Client: The target is a RidA family protein from an unclassified Ramlibacter, and the site is a helical surface with its neighbouring loops.

Target sequence: MSIEKIQVGNALDVNKRGTTSVPAAAANGLVYTYGITAIDPQKGGVIAGDIETQTRRVLDNLQMALQAAGSSLSQAVYTTVYLRDIRGDYAGFNKAYDDYFGSNPIPRTVVQAVIRSPDARVQIQIVALQGAGKGGQ

Starting nanobody: EVQLVESGGGLVQAGGSLRLSCAASGSKVSDNLAGWYRQAPGKQRVVVASIFSDGSTAYSNSVKGRFTISRDNAKNTVYLQMNSLKPEDTAVYYCWLFVRGLKNYWGQGTQVTVSS

This is the structural model for those sequences.
């Protein structure tokens, strides 16, 4: 039994506090990602944009983190979604989210939360299967 | 059918430059997340650079300031300009396209060898 800590190789690895999180960890054939926002993987910090723009960036960031772990969004088992303003953003969130998962829906939880980064409209974490699939590496 | 064809690799002396190209067909690079990965002998394939649909870019710490990813939407082509090359940049470089709908596409790779 071992836990593999994952590094992506860009600013997704950078925790604001420097040492308290990793982008993902793998164990027992599963990959667990951190809760990611629409962070700019070059500079850090949340990109400007509406809920659709930020949702697409979050999912692209998650794909990069999962790919570093030998996984992909196509191997996702479950998503947990935190929205800053669920009443205002649910429809726009779903529009962007469904561009990715609409043809392969998986279980999800979508709730409102106070997100640590004040510019973030959305934060998502994923559990996925580890290993090569047709849509992965 | 999405296909990615890399070109531009080769042998270069340290301090030199190369430009890699990745011609895509079957999907628009401008609509998607694209990037370059590399794999050195005996190592895992790791990200080098990425370009998002909005044109913003990101780089690994090892290449930041030396490499530039760009694209030409009219030619549906992604580029990697590699300057100030070092022997540790020696690897097979792979073009990557992540298409919405959860599909990953990879090129066959192009070898870059940097001699000291």
């Amino acid at each position: 039994m071992s836990i593999e800590k994952i590094q992506v190789g860009n600013a997704l690895d950078v925790n604001k506090r420097g040492t308290t999180s990793v982008p993902a960890a793998a164990a027992n054939g599963l990959v667990y990602t951190y809760g990611i926002t629409a962070i700019d993987p070059q500079k850090g910090g949340v990109i400007a944009g509406d809920i659709e723009t930020q949702t697409r960036r979050v999912l692209d960031n998650l794909q990069m983190a999962l790919q570093a772990a030998g996984s992909s969004l196509s191997q996702a088992v479950y998503t947990t979604v935190y929205l800053r303003d669920i009443r205002g953003d649910y429809a726009g969130f779903n529009k962007a989210y469904d561009d990715y998962f609409g043809s392969n829906p998986i279980p999800r939880t979508v709730v409102q939360a106070v997100i640590r980064s004040p510019d973030a409209r959305v934060q998502i974490q994923i559990v996925a299967l580890q290993g090569a699939g047709k849509g992965g590496q | 059918e999405v296909q990615l064809v890399e070109s531009g690799g080769g042998l270069v002396q340290a301090g030199g430059s190369l430009r890699l190209s990745c011609a895509a067909s079957g999907s628009k690079v401008s609509d998607n997340l694209a990037g370059w990965y590399r794999q050195a002998p005996g190592k895992q394939r790791v990200v080098v650079a990425s370009i998002f649909s909005d044109g913003s870019t990101a780089y690994s710490n090892s290449v930041k300031g030396r490499f530039t990813i760009s694209r030409d939407n009219a030619k549906n082509t992604v580029y990697l300009q590699m300057n100030s090359l070092k022997p540790e940049d020696t690897a097979v470089y792979y073009c990557w396209l992540f298409v919405r709908g959860l599909k990953n596409y990879w090129g066959q790779g192009t070898q870059v060898t940097v001699s000291s």

Consultant: Every structure and binding effect here is computed, not measured. Numbering is sequential along each chain, without an antibody scheme. Initially, the binder's CDR1 and CDR2 loops meet target Arg57, Asp60 and Met64, while CDR3 reaches target Gln63, Leu73 and Tyr100. Each step modifies the best design so far, the parent.

Client: Is predicted binding better after W96T/L102F, or not?

Consultant: Not better. It's worse, so the parent stays. In CDR3, Trp96 lies against target Gln63, Met64 and Gln67, whereas threonine only grazes Gln67. Phe102 meets target Asn104, leaving leucine's patch of target Leu73, Ser74, Tyr100 and Phe101. Either loss of packing could be responsible.

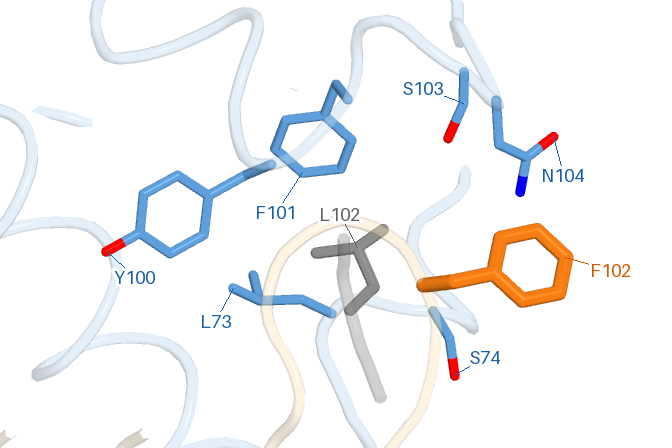
L102F, with the old side chain gray, the new one orange, and target residues including Leu73, Tyr100 and Asn104 blue. Dashes in these pictures mark polar contacts in a single prediction; the text goes by what most predictions agree on, which may be fewer bonds.

Client: How should N32R/L102V rank against the parent?

Consultant: Above it in predicted binding, so both substitutions carry forward. Binder position 32, in CDR1, has no steady contact before or after, and Val102 gives up leucine's packing to just brush target Ser74. Elsewhere, binder Ser53 gains hydrogen bonds to target Asp60, which may explain the benefit, though neither substitution can be credited alone.

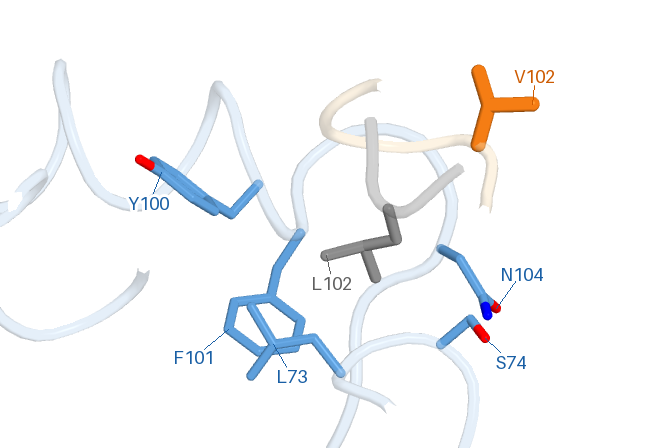
L102V beside target Leu73, Ser74, Tyr100 and Phe101.

Client: I would like to know how S56G/N104E compares in affinity.

Consultant: It is predicted to outperform the parent, and replaces it. Gly56 in CDR2 loses serine's hydrogen bond to target Arg57. Glu104 in CDR3 keeps asparagine's bond to target Gln67 but not to Gln63. Compensation may come from binder Asp54 settling against target Arg57, and binder Gly101 bonding backbone to backbone with target Asp99.

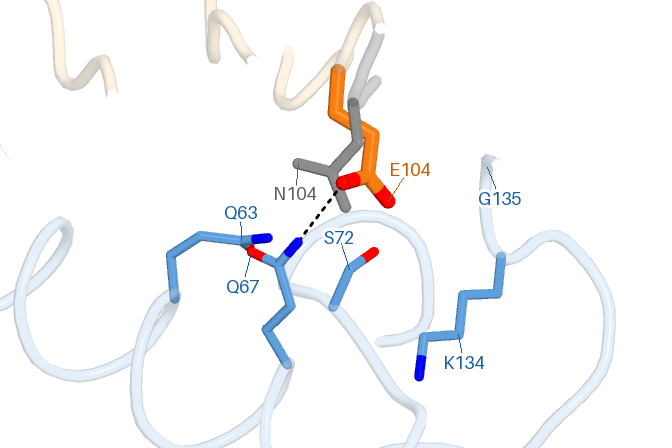
N104E near target Gln63, Gln67 and Gly135.

Client: Does F98L improve binding, or not?

Consultant: It does in the prediction, making this the new parent. Phe98 in CDR3 contacts target Gln63, Leu73 and Tyr100; leucine keeps only Gln63. Binder Arg32 now forms a salt bridge with target Asp99, though it also nears the like-charged target Arg56. The smaller side chain may let the neighbouring loops seat better.

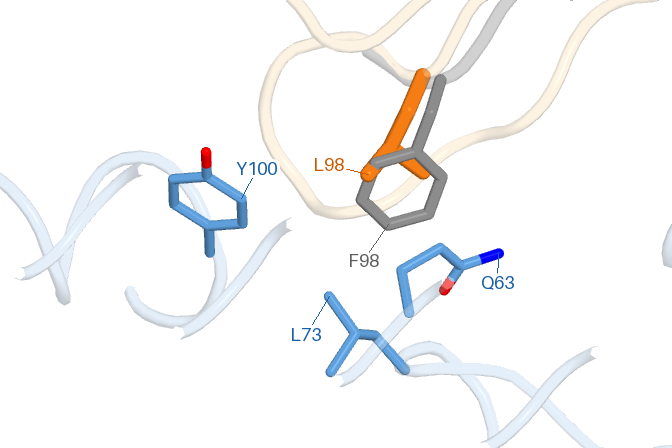
F98L with target Gln63, Leu73 and Tyr100.

Client: Where does S53I/Y59S rank?

Consultant: Far below the parent in computed binding. In CDR2, Ile53 keeps the backbone hydrogen bond to target Asp60 but lacks serine's hydroxyl for the side-chain bond. Binder Ser59 gains a backbone bond to target Gln42, which tyrosine only skims. Putting a hydrocarbon against a carboxylate is a plausible cost, but the substitutions aren't separated.

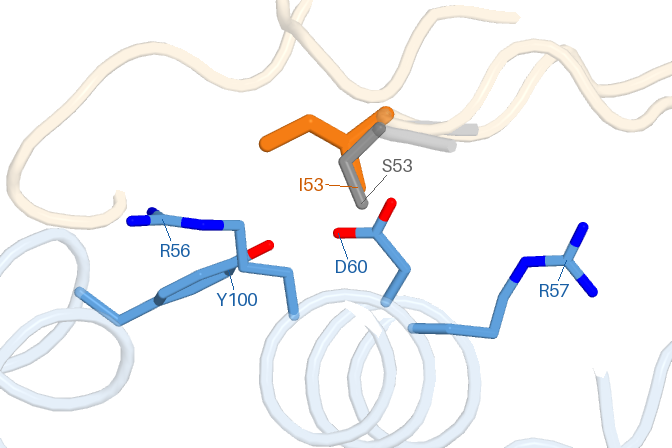
S53I beside target Arg56, Arg57 and Asp60.

Client: How does F52Y/V102M compare in affinity?

Consultant: It is predicted to match the parent closely, and isn't kept. Tyr52 in CDR2 preserves phenylalanine's packing against target Arg57, Asp60 and Met64, adding Pro41. Binder Val102 by now rests on target Leu73, Ser74 and Tyr100, and methionine adds Phe101. The extra reach brings no evident gain.

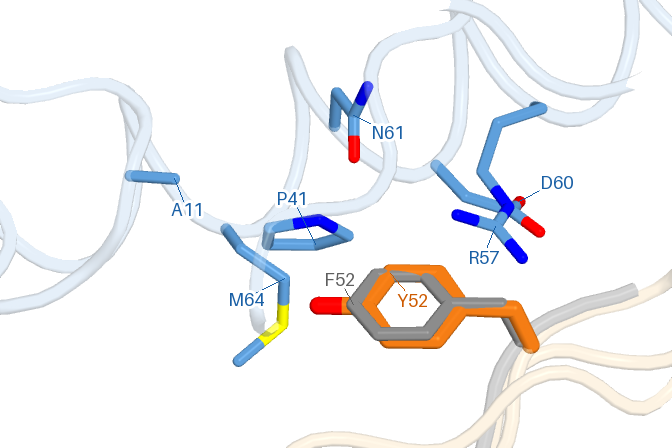
F52Y among target Pro41, Arg57, Asp60 and Met64.

Client: Is binding better after V29I/L102 is restored, that is, V29I/V102L?

Consultant: Not better; it is about unchanged in the prediction, so the parent stays. Neither residue at CDR1 position 29 holds a steady target contact. Binder Leu102 adds target Phe101 to valine's patch, suggesting that this position accepts several aliphatic side chains.

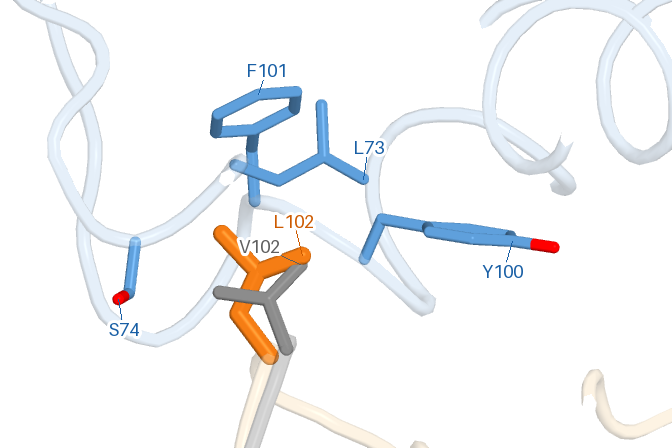
V102L against target Leu73, Ser74, Tyr100 and Phe101.

Client: How should L33N/A58G be ranked?

Consultant: Far below the parent in modelled binding. Leu33 in CDR1 nestles against target Asp60, Gln63 and Met64, while asparagine offers only a hydrogen bond to Asp60. Gly58 in CDR2 loses alanine's contact with target Gln42, and the binder shifts position. A polar bond apparently cannot replace the combined packing.

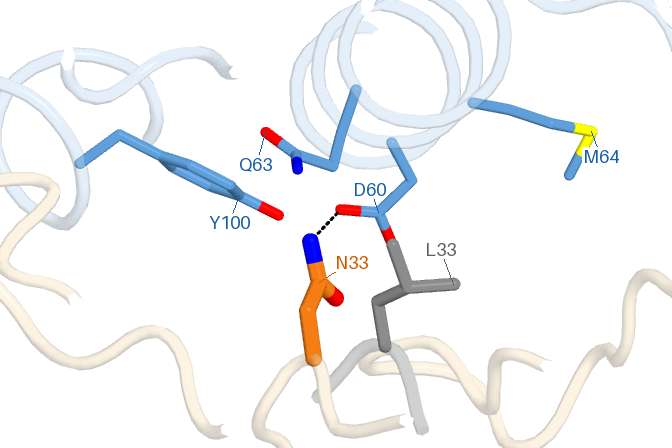
L33N near target Asp60, Gln63 and Met64.

Client: I'd like to know how F52L/K103R compares.

Consultant: Its predicted affinity falls far short of the parent's. Binder Leu52 retains the ring's partners and adds target Pro41. Arg103 in CDR3 grazes target Ser103, where lysine has no steady contact. The cost may lie nearby: binder Leu33, Ser53 and Asp54 lose their packing with target Met64, Arg56 and Ile47, respectively.

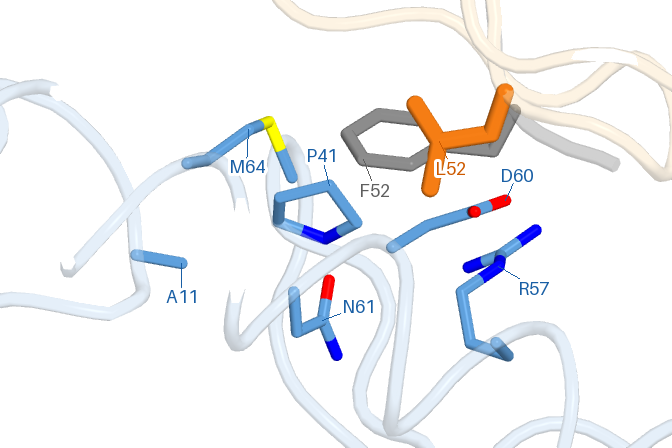
F52L among target Pro41, Arg57, Asp60 and Met64.

Client: Is binding better with S50I, or not?

Consultant: Not better; it is predicted to be about the same, and the parent stays. Ser50 in CDR2 hardly reaches target Met64, whereas isoleucine presses against it and target Leu12. However, binder Leu33 and Phe52 lose that methionine, so this looks like an even exchange of hydrophobic contacts.

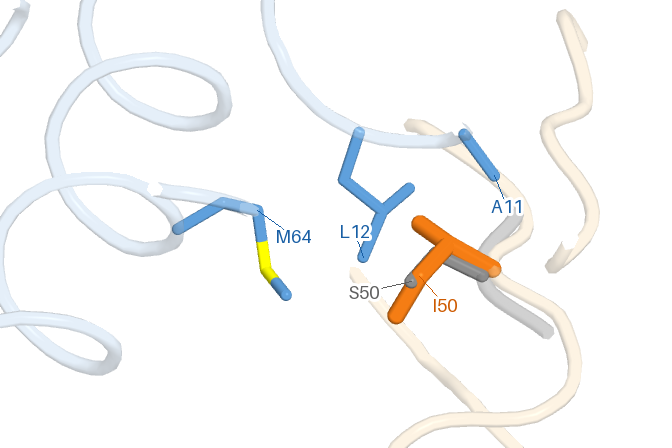
S50I with target Ala11, Leu12 and Met64.

Client: Where should I place S53D/E104T against the parent?

Consultant: Far below it in expected binding. Binder Asp53 loses serine's hold on target Arg56 and Asp60, plausibly because Asp60 repels another acid. Binder Thr104 hydrogen-bonds to target Gln63, replacing glutamate's current contact with target Gly135. The binder shifts, and its Arg32 loses the salt bridge to target Asp99.

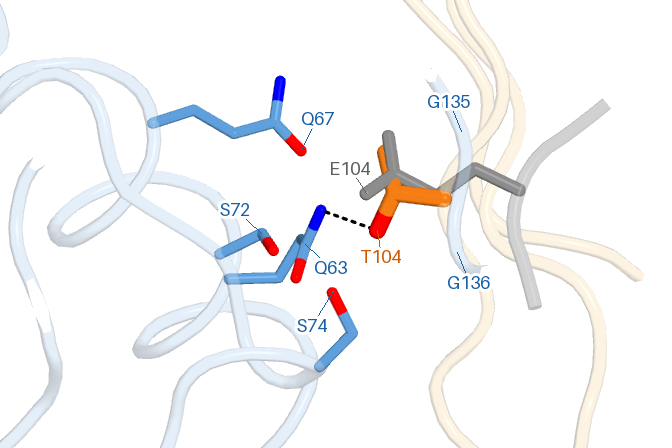
E104T near target Gln63, Gln67 and Gly135.

Client: How does the affinity of F52M compare?

Consultant: It is computed to fall far short of the parent's. Methionine touches target Arg57, Asp60 and Met64 as phenylalanine does, plus Pro41, yet binder Leu33, Ser53 and Asp54 again lose packing. A flat, rigid ring may support those neighbours in a way a flexible chain cannot.

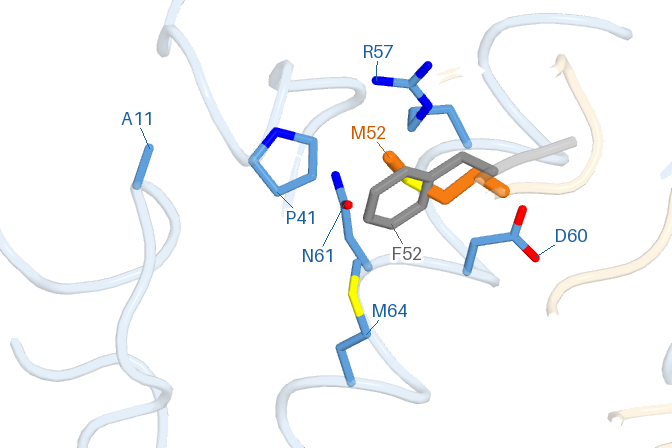
F52M beside target Pro41, Arg57, Asp60 and Met64.

Client: Does binding improve after S53E?

Consultant: No, it is predicted to be far worse. Glutamate forfeits serine's hydrogen bonds to target Asp60 and only brushes target Arg56, and binder Arg32 loses its salt bridge. This step isolates binder position 53, where added bulk and negative charge probably both fit poorly.

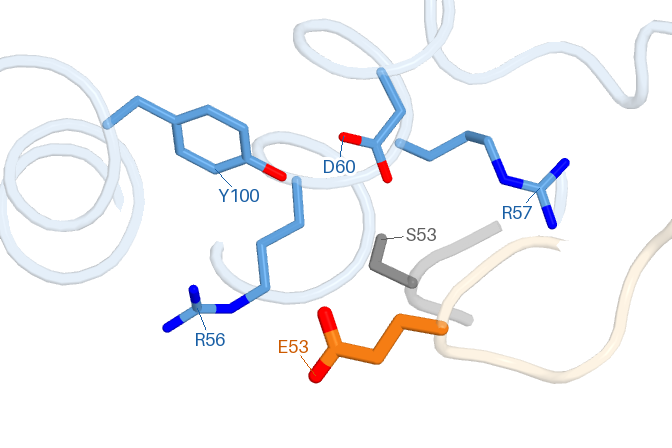
S53E with target Arg56, Arg57 and Asp60.

Client: How should F52L/V102L rank?

Consultant: Below the parent in predicted binding. The leucines keep their predecessors' partners, with binder Leu52 adding target Pro41 and binder Leu102 adding target Phe101. But binder Leu33 and Ser53 slip off target Met64 and Arg56, consistent with a cost for removing the ring.

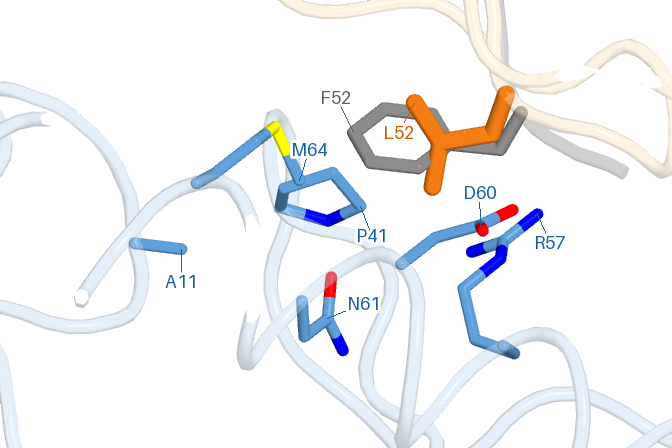
F52L near target Pro41, Arg57, Asp60 and Met64.

Client: And how does F52L alone compare?

Consultant: Its modelled affinity falls far short of the parent's. Leucine still touches phenylalanine's partners and target Pro41, but the surrounding binder residues lose packing with target Ile47, Arg56 and Met64. This substitution suffices for a large loss, so hydrophobicity alone seems inadequate here.

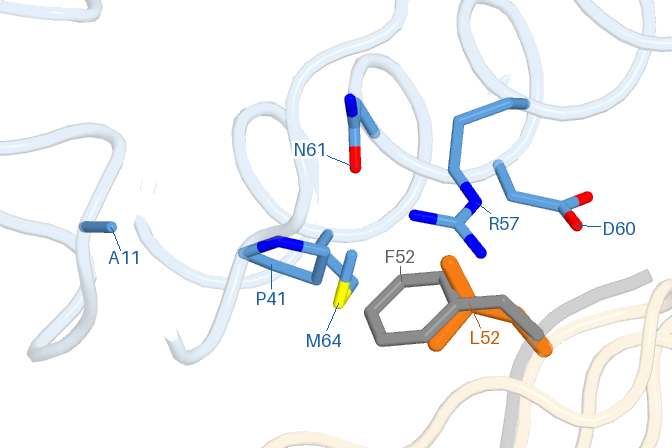
F52L with target Arg57, Asp60, Asn61 and Met64.

Client: Is binding better after D54T/Y59I, or not?

Consultant: Not better. The prediction is worse. In CDR2, Asp54 touches target Ile47 and forms a salt bridge with target Arg57. Threonine instead lies against target Thr53, Arg56 and Arg57, hydrogen-bonding to the last. Binder Ile59 makes a backbone bond to target Gln42, which tyrosine only skims. Losing the charge pair may outweigh these gains, although losing tyrosine could also matter.

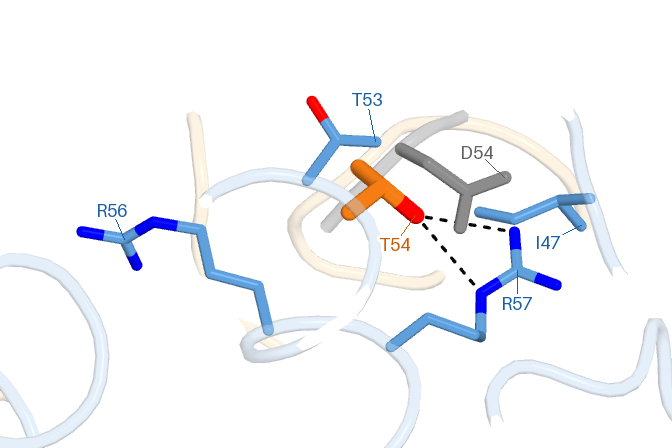
D54T among target Ile47, Thr53, Arg56 and Arg57.

Client: Where does F52D/T57S rank against the parent?

Consultant: Far below it in predicted binding. In the parent, Phe52 covers target Arg57, Asp60 and Met64, and Thr57 of CDR2 lightly touches target Asp40 and Gln42. The variant cannot be placed reliably on the target, so its contacts offer no explanation. Swapping a ring for an acid beside target Asp60 is a likely liability.

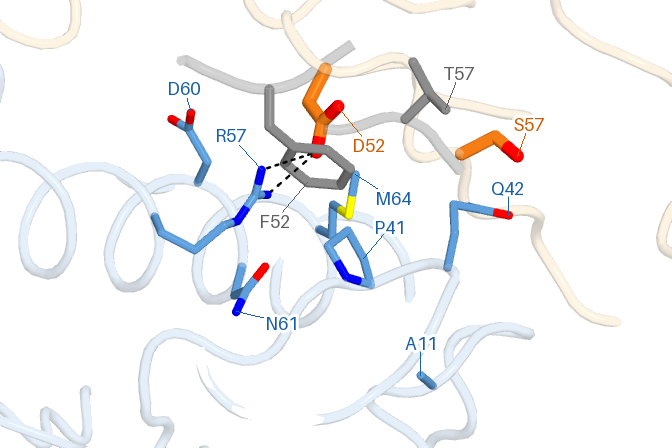
F52D/T57S with target Gln42, Arg57, Asp60 and Met64.

Client: Which design is best overall?

Consultant: The one carrying N32R/S56G/F98L/L102V/N104E. It is predicted to bind far better than the starting nanobody, with a confidently modelled interface.

Final sequence: EVQLVESGGGLVQAGGSLRLSCAASGSKVSDRLAGWYRQAPGKQRVVVASIFSDGGTAYSNSVKGRFTISRDNAKNTVYLQMNSLKPEDTAVYYCWLLVRGVKEYWGQGTQVTVSS

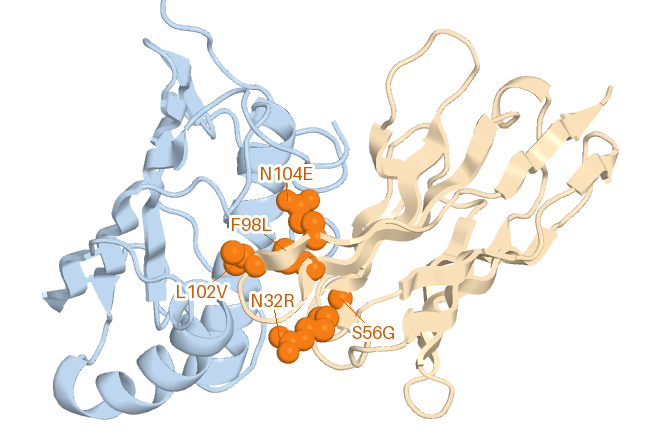
The whole final complex, with the target pale blue, the binder pale orange, and side chains that differ from the start as orange spheres.

Client: What does this target want from a binder?

Consultant: The predictions favor a close fit around target Arg57, Asp60 and Met64. On the binder, that means an aromatic ring at 52 and a small hydrogen-bond donor, serine, at 53. Paired substitutions also suggest keeping hydrophobic Leu33, and acidic Asp54 opposite target Arg57.

In CDR3, they favor leucine over phenylalanine at 98, while valine, leucine and methionine all appear acceptable at 102. Binder Arg32 and Arg100 supply positive charges for target Asp99. Binder Arg32, Gly56 and Glu104 each arrive with another substitution, so their individual worth is uncertain.

The predictions argue against leucine, methionine or aspartate at binder position 52, and against bulky or acidic residues at 53. More tentatively, they disfavor trading the packing of binder Leu33 or Trp96 for a small polar side chain.